# Designing a minibinder for a putative arsenate reductase

A phenylalanine sits at the heart of this site on a putative arsenate reductase from Lactococcus. Its aromatic ring belongs to a hydrophobic patch bordered by polar and charged side chains.

The target sequence is: MITLYYDIGNASCVQAIKWFREHNINIKKKRIELIKKNELVYTLSLTDNGFPDILKYTTRLSLKKLDQIKHIETSTFNTSVNYIFENTNILRSPLIVDQNKLLIGYKAEDIIIFLPPKYREVEIS

The starting binder, 63 residues long, is: MKEEEKENLVQLAILLKRRDELKAQGAPKSKIAVVIKLIERFGGYAIEEIDKLAPAIFEAAKQ

Computed backbone of the complex, before any changes:
Amino acid sequence: MITLYYDIGNASCVQAIKWFREHNINIKKKRIELIKKNELVYTLSLTDNGFPDILKYTTRLSLKKLDQIKHIETSTFNTSVNYIFENTNILRSPLIVDQNKLLIGYKAEDIIIFLPPKYREVEIS
Amino acid sequence: MKEEEKENLVQLAILLKRRDELKAQGAPKSKIAVVIKLIERFGGYAIEEIDKLAPAIFEAAKQ
């Protein structure tokens, strides 16, 4: 079952939800502030680079945000997870999770990984 | 026992299970390496040391 962790007022979340609806793909939607620690840990296990992949402002960062990310990357795993759990507003959204699949944010060329394999190349356009 | 130590064991168990699932599925070594790096952040232990403790970690995480 695909789970989509969303934030209210986020354009990429709206786009992703619309995409799944238009393709008749059932998803479980969950407010990102309700993400559980175990779900966060599992999401991290699917990333290509760990914690940096799921944090906001990866392209435009204030000095304070850079310090937060550096602190998260250098702390023990549990400390970093607890910090994120208590500060879920720093998470990128949507986080779209299925067995062995993760998409962070919305891109039309990337979200097609959730289609059955035979439709993937046709749906890119 | 401290609540923090229980949480560490549960989180570690999740990562170890995921690492084992990836191996069983024949996943790319680069994907497995990410999970191993996350495991090693639980105190700087090498994965070989953590693997020796894995049965005890799984047992403690059930509590």
């Amino acid at each position: 079952m695909i789970t989509l962790y969303y934030d209210i007022g986020n354009a990429s979340c709206v786009q992703a939800i619309k995409w799944f609806r238009e393709h008749n793909i059932n998803i479980k939607k969950k407010r990102i502030e309700l993400i559980k620690k175990n779900e966060l840990v599992y999401t991290l296990s699917l990333t290509d680079n760990g914690f940096p992949d799921i944090l906001k402002y990866t392209t435009r960062l204030s000095l304070k945000k850079l310090d937060q990310i550096k602190h998260i990357e250098t702390s023990t795993f549990n400390t970093s997870v607890n910090y994120i759990f208590e500060n879920t507003n720093i998470l990128r959204s949507p986080l779209i999770v299925d067995q062995n699949k993760l998409l962070i944010g919305y891109k039309a060329e990337d979200i097609i990984i959730f289609l059955p394999p035979k439709y993937r190349e046709v749906e890119i356009s | 026992m401290k609540e923090e130590e229980k949480e560490n064991l549960v989180q570690l168990a999740i990562l170890l299970k995921r690492r084992d699932e990836l191996k069983a599925q024949g996943a790319p070594k680069s994907k497995i390496a990410v999970v191993i790096k996350l495991i090693e952040r639980f105190g700087g232990y090498a994965i070989e040391e953590i693997d020796k403790l894995a049965p005890a970690i799984f047992e403690a995480a059930k509590q």

At the start, the binder's Q11, L15, L38, R41 and F42 gather around that phenylalanine, the target's F77. The binder's first two helices and the loop after them form the interface. All structures and binding outcomes here come from computation, and none has been measured.

Each mutant is made from the running best, initially the starting binder, and compared with it. Edits always name binder positions.

1. What does K31Q do in the second helix? Predicted affinity decreases sharply. The lysine forms a salt bridge with the target's D48 and a hydrogen bond to its L46 backbone, whereas the mutant has no reliable placement. Glutamine can donate hydrogen bonds but is neutral, so the missing charge is a likely cause.

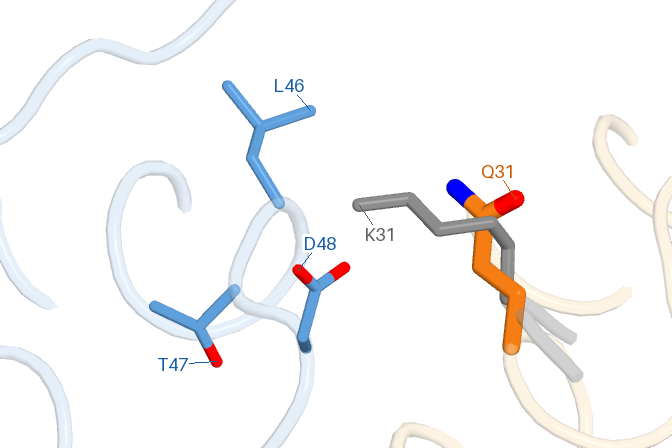
K31Q beside target L46, T47 and D48, with the old side chain gray, the new one orange and target residues blue. Only one of the repeated predictions is pictured each time, with dashes for its possible hydrogen bonds; the text goes by what most predictions agree on, which may be fewer bonds.

2. How does R41I fare, farther along that helix? It is predicted to weaken binding greatly. Arginine lies against target F51 and F77 and hydrogen-bonds to S80 and the backbones of I72 and S75. Isoleucine has neither the reach nor the polar tip for this, which may explain why the complex becomes uncertain.

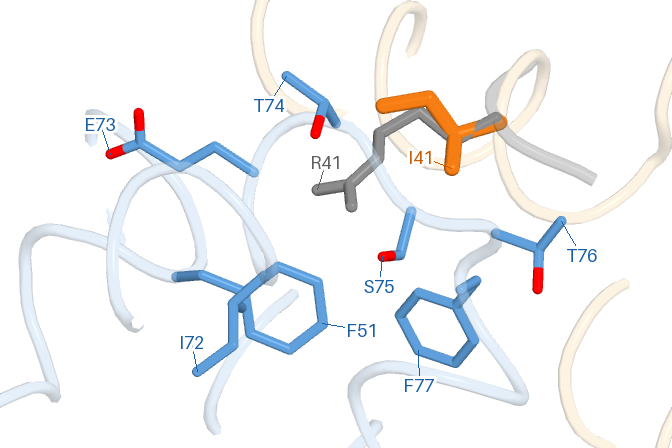
R41I with target F51, I72, S75 and F77.

3. What happens with N8L/Q11W/I14H/R41H? There is a large decrease in predicted affinity. In the running best, N8 and Q11 hydrogen-bond to target N78, I14 rests on target N38 and V41, and R41 holds the target backbone. No clear binding mode emerges, and the blame cannot be assigned to one edit.

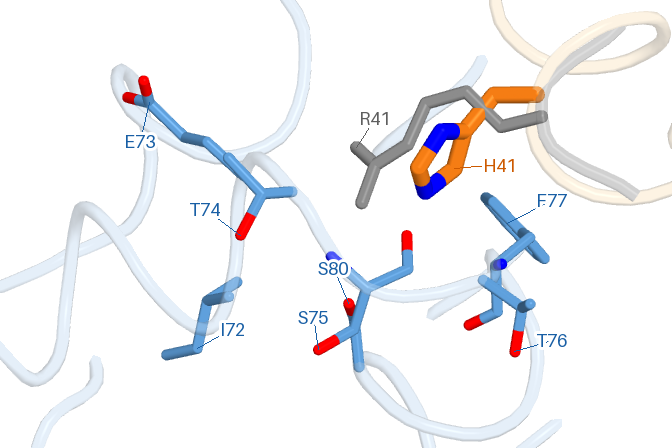
R41H overlaid on the earlier pose, near target I72, S75, F77 and S80.

4. What about E7T, early in the first helix? Predicted affinity decreases steeply. Glutamate leans on the target's K37 and forms a salt bridge with it. Threonine is shorter and uncharged, so it probably cannot replace that pairing, and the binder's position is left in doubt.

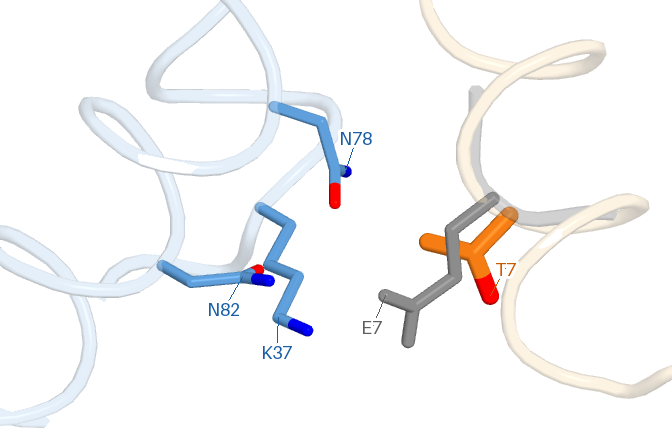
E7T overlaid on the earlier pose, near target K37, N78 and N82.

5. Where does N8Q/V35M/R41L/F42I lead? Together these edits are predicted to weaken binding severely. Beforehand, N8 bonds to target N78, V35 grazes target S45, and R41 and F42 meet target F77. The mutant cannot be placed with confidence. Losing arginine's hydrogen bonds is a plausible cause, though the other edits may contribute.

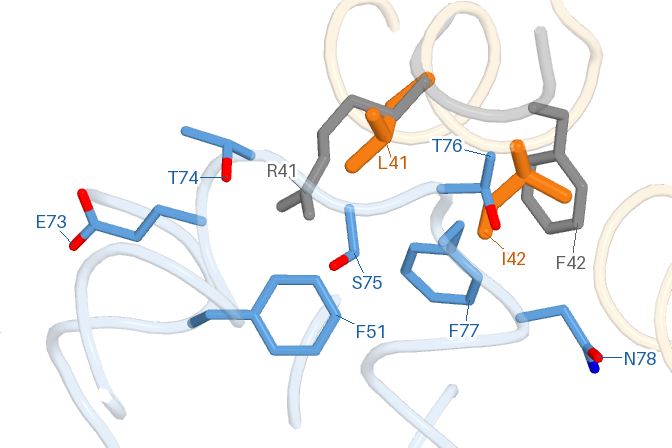
R41L and F42I overlaid on the earlier pose, near target F51, S75 and F77.

6. What does A46S do in the loop after the second helix? Predicted affinity increases, and A46S joins the running best. Neither alanine nor serine touches the target steadily, although the binder's L15 gains contact with target S45. Serine might alter the loop's shape, but the contacts do not establish a cause.

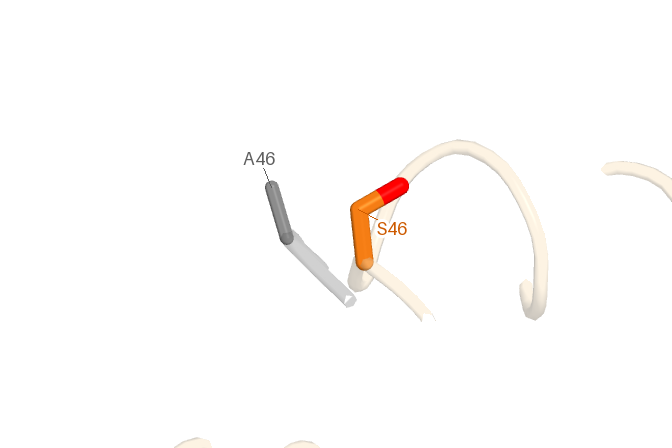
A46S, with no target residue close enough to draw.

7. How does E7W compare? It brings a large decrease in predicted affinity. Tryptophan replaces the acid that pairs with target K37, and no dependable complex results. Since small threonine and bulky tryptophan both fare poorly, charge seems to matter more than size here.

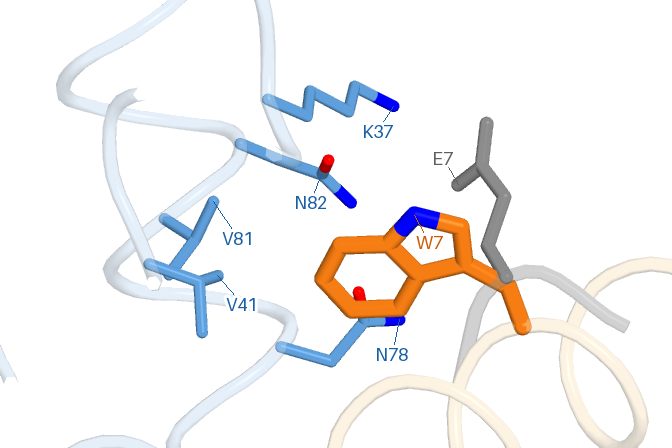
E7W with target K37, V41, N78 and V81.

8. What follows from F42M, just past the second helix? The edit is predicted to weaken binding markedly. The binder's phenylalanine sits against target F77, but with methionine the docking is uncertain. Both side chains are hydrophobic, which suggests that a flat, rigid ring suits this spot better than a flexible chain.

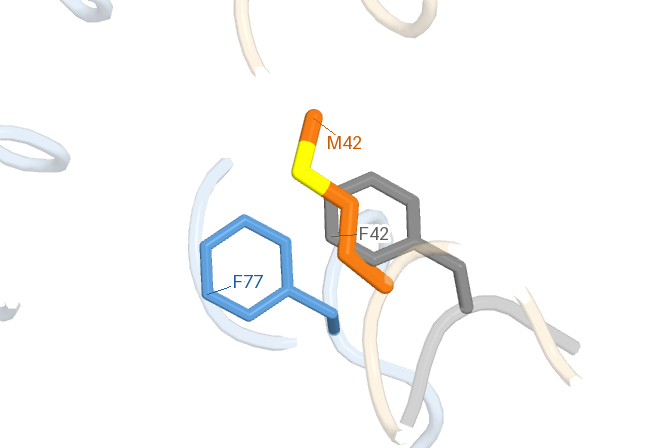
F42M beside target F77.

9. What is the effect of I14Q/L15N/L38M/F42D? Predicted affinity decreases greatly. The original side chains cover a surface that includes the target's V41, Y42, L44, F51 and F77, and the mutant finds no convincing fit. Making much of this nonpolar face polar probably hurts, though no edit is isolated.

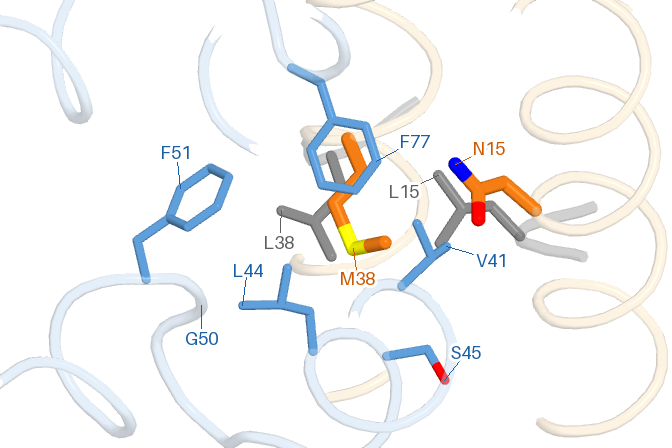
L38M and L15N with target V41, L44, F51 and F77.

10. And L38Q on its own? It is predicted to strengthen binding, and is carried forward with A46S. Leucine touches target L44, F51 and F77, while glutamine keeps F77 and hydrogen-bonds to the L44 backbone. Target N78 gains contact with binder F42 and a hydrogen bond from the binder's G43 backbone. These gains apparently outweigh losing N8's bond to target N78 and L15's contact with target S45.

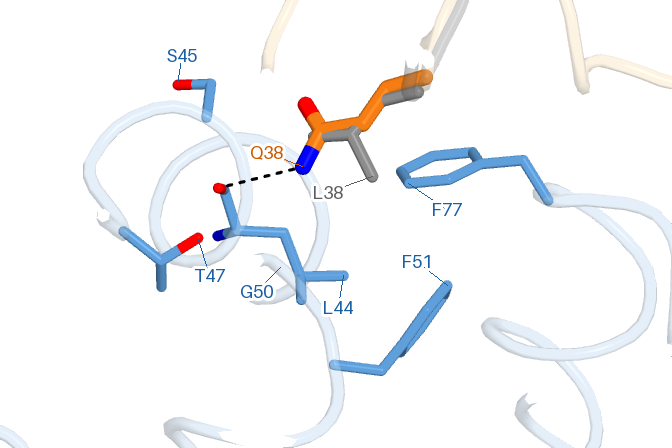
L38Q with target L44, G50, F51 and F77.

11. What does Q11I change in the first helix? Predicted affinity decreases substantially. Isoleucine keeps glutamine's contact with target V41 and adds target F77. Elsewhere, however, R18 stops resting on target L46, and K31 loses a hydrogen bond to the target's T47 backbone. Extra local packing may come at the price of shifting the rest of the interface.

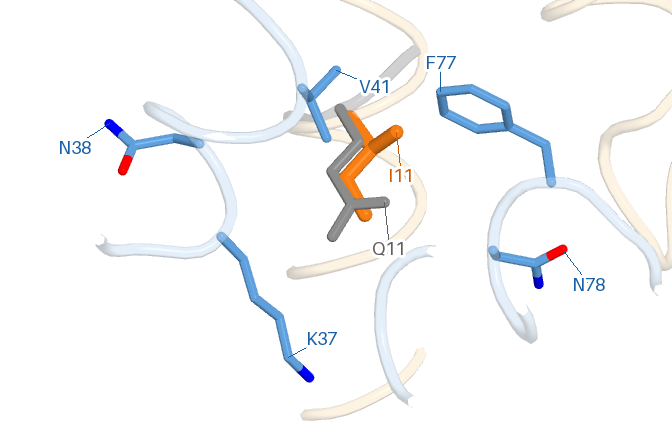
Q11I with target V41, F77 and N78.

12. How does L15Y/R18L/Q25R/V35E turn out? The set is predicted to weaken binding greatly. In the running best, L15 meets target V41 and F77, R18 lies along target S45 and L46 and bonds to N100, Q25 brushes that same asparagine, and V35 touches target S45. The mutant's arrangement is unresolved, and crowding, lost hydrogen bonding or altered charge could each be responsible.

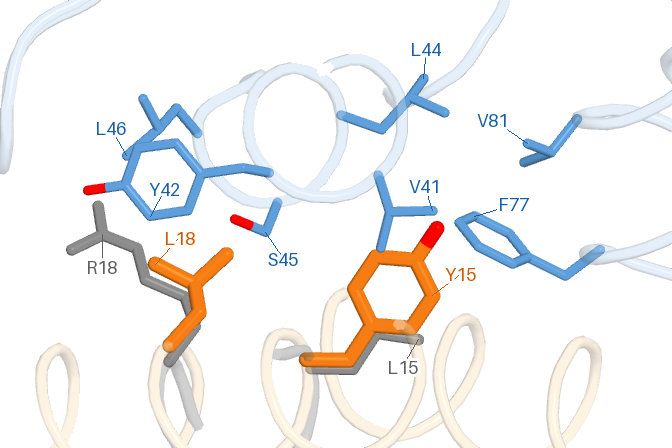
R18L and L15Y overlaid on the earlier pose, near target V41, S45, L46 and F77.

13. What comes of Q11L/R41A/F42I/K62R? Predicted affinity decreases by a wide margin. K62 has no lasting target contact, but Q11 touches target V41, R41 bonds to the target backbone, and F42 meets target F77 and N78. With no trustworthy complex to inspect, the interface edits are the likelier suspects as a group.

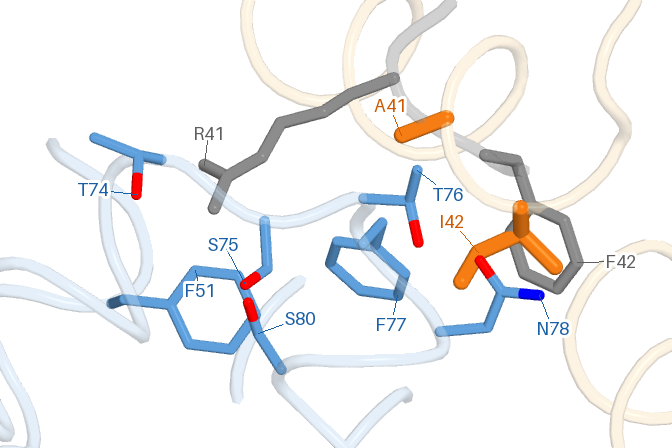
R41A and F42I overlaid on the earlier pose, near target F51, S75, F77 and N78.

14. How does the design respond to I14E? Its predicted affinity decreases sharply. Isoleucine nestles against the target's N38, V41 and Y42, and the glutamate version has no well-defined seat. Burying a charge against valine and tyrosine probably costs hydration without supplying a positive partner.

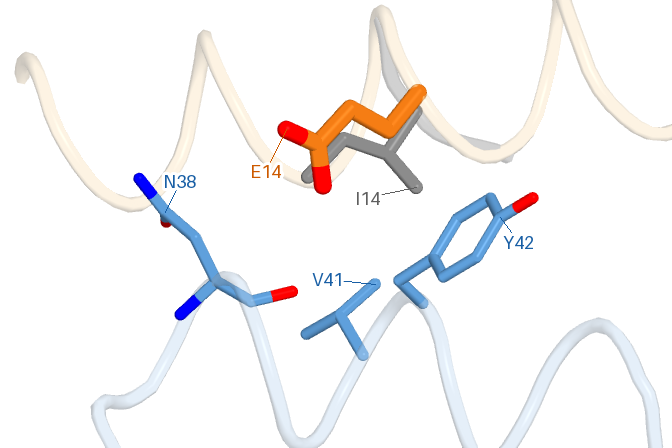
I14E overlaid on the earlier pose, near target N38, V41 and Y42.

15. What does Q38R bring? It is predicted to weaken binding considerably. Glutamine bonds to the target's L44 backbone and touches its F77, while arginine leaves the binder's orientation unclear. Arginine can donate hydrogen bonds too, so its length or charge is the more likely problem in this largely nonpolar pocket.

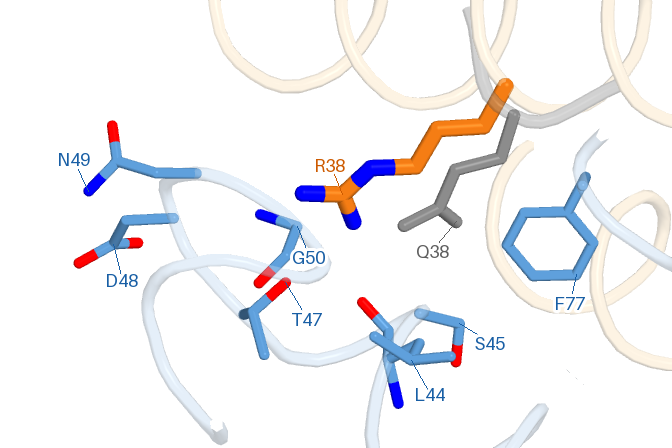
Q38R overlaid on the earlier pose, near target L44, D48, G50 and F77.

16. What about L15F? The result is a steep decrease in predicted affinity. Leucine fits against target V41 and F77, and the mutant yields no credible docking. Because phenylalanine is also hydrophobic, the likely difficulty is too little room for its ring.

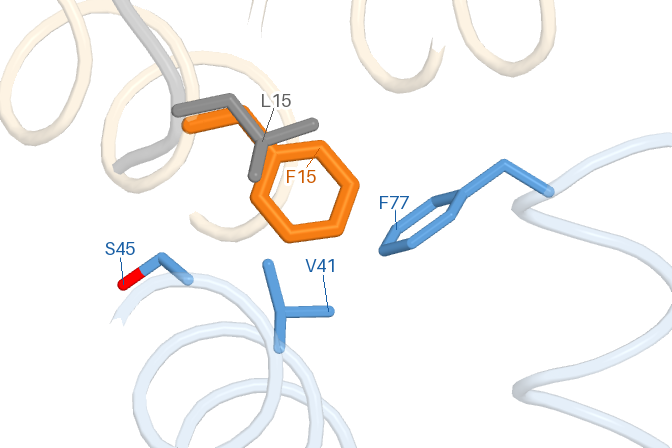
L15F overlaid on the earlier pose, near target V41, S45 and F77.

17. What happens with K2S/E3P/Q38F/K52R? Predicted affinity increases, and all four edits enter the running best. Phenylalanine gives up glutamine's hydrogen bond but lies against target L44, G50, F51 and F77. Binder E7 gains packing with target K37, while binder V34 parts from target D48. Positions 2, 3 and 52 make no steady target contact before or after. A better-filled pocket is a reasonable explanation, but this mutant cannot separate the edits.

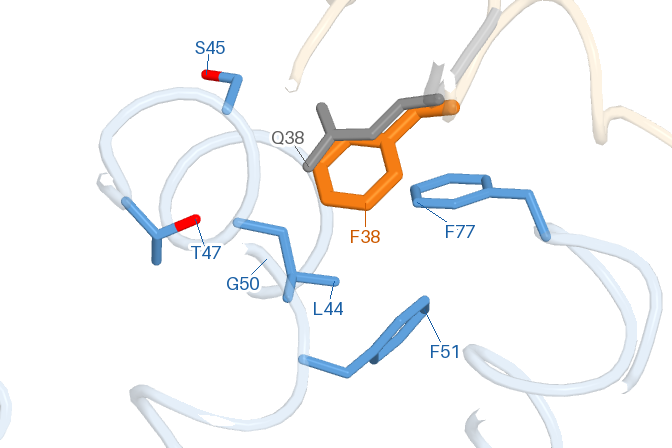
Q38F with target L44, G50, F51 and F77.

18. What does F38L, a return to the starting residue, do? It is predicted to weaken binding greatly, so F38 stays. Leucine still touches target L44, F51 and F77 but misses G50. Binder F42 and G43 let go of target N78, although N8, Q11 and V34 regain their starting contacts with target N78, F77 and D48, respectively. This isolates the value of phenylalanine over leucine here. Glutamine also outdoes leucine and also comes with the loop contacts to N78, so position 38 may help seat that loop.

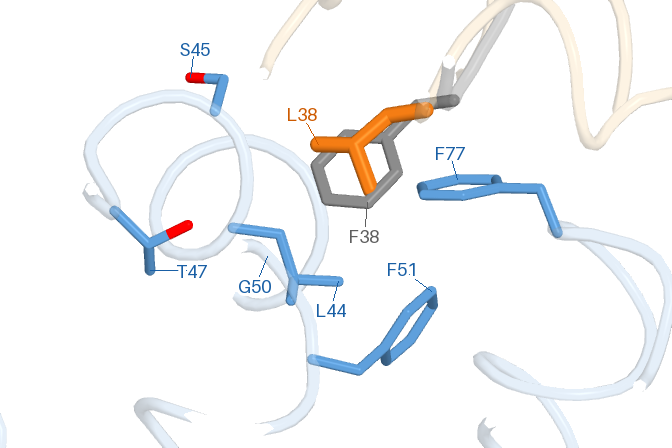
F38L with target L44, G50, F51 and F77.

19. How does N8V/F38E/R41A/F42E fare? Predicted affinity decreases drastically. N8 only skims target N78, but F38 and F42 flank target F77, and R41 bonds to the target's I72 and S75 backbones. The mutant has no settled position. Swapping rings for acids while shortening the arginine probably dismantles this cluster, though each edit's share is unknown.

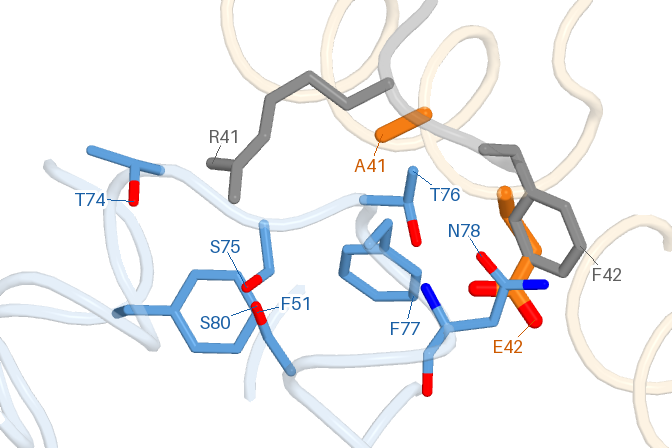
R41A and F42E overlaid on the earlier pose, near target F51, S75, F77 and N78.

The best design overall is mutant 17, which carries K2S/E3P/L38F/A46S/K52R relative to the start. Its predicted affinity is far higher than the starting binder's, and its interface is modelled with confidence.

Its sequence is: MSPEEKENLVQLAILLKRRDELKAQGAPKSKIAVVIKFIERFGGYSIEEIDRLAPAIFEAAKQ

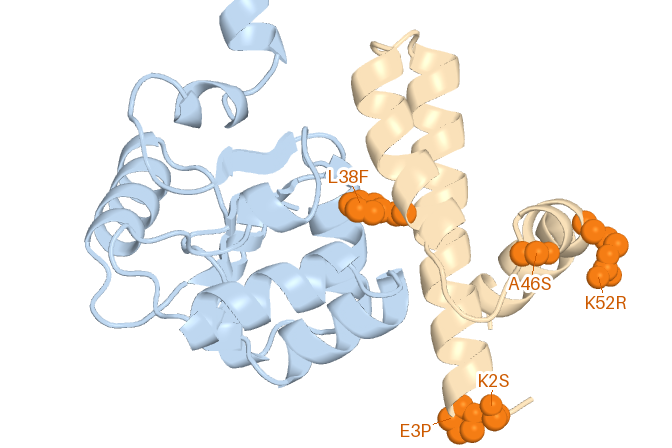
The whole final complex, with the target pale blue, the binder pale orange and side chains that differ from the start as orange spheres.

So what does this target want from a binder? The predictions favor a closely fitted hydrophobic center around the target's F77. At binder position 38, phenylalanine does best among the residues tried, reaching target L44, G50, F51 and F77. A second phenylalanine at binder position 42 meets target F77 and N78, and the neighboring G43 backbone bonds to N78. On the first helix, aliphatic I14 and L15 cover target V41, alongside glutamine at position 11.

Around that center, the predictions favor charged side chains with specific partners: E7 for target K37, K31 for target D48, and R41 for the target backbone at I72 and S75. Binder R18 reaches target S45, L46 and N100, though it is never edited alone. Away from the interface, serine is preferred to alanine at position 46 for reasons that remain unclear, and the separate effects of K2S, E3P and K52R are unknown.

The predictions disfavor removing the charged side chains at binder positions 7, 31 and 41, or putting glutamate at 14 or arginine at 38. They also argue against treating hydrophobicity as enough: Q11I, L15F and F42M each place a nonpolar side chain by a nonpolar patch, and each sharply decreases predicted affinity.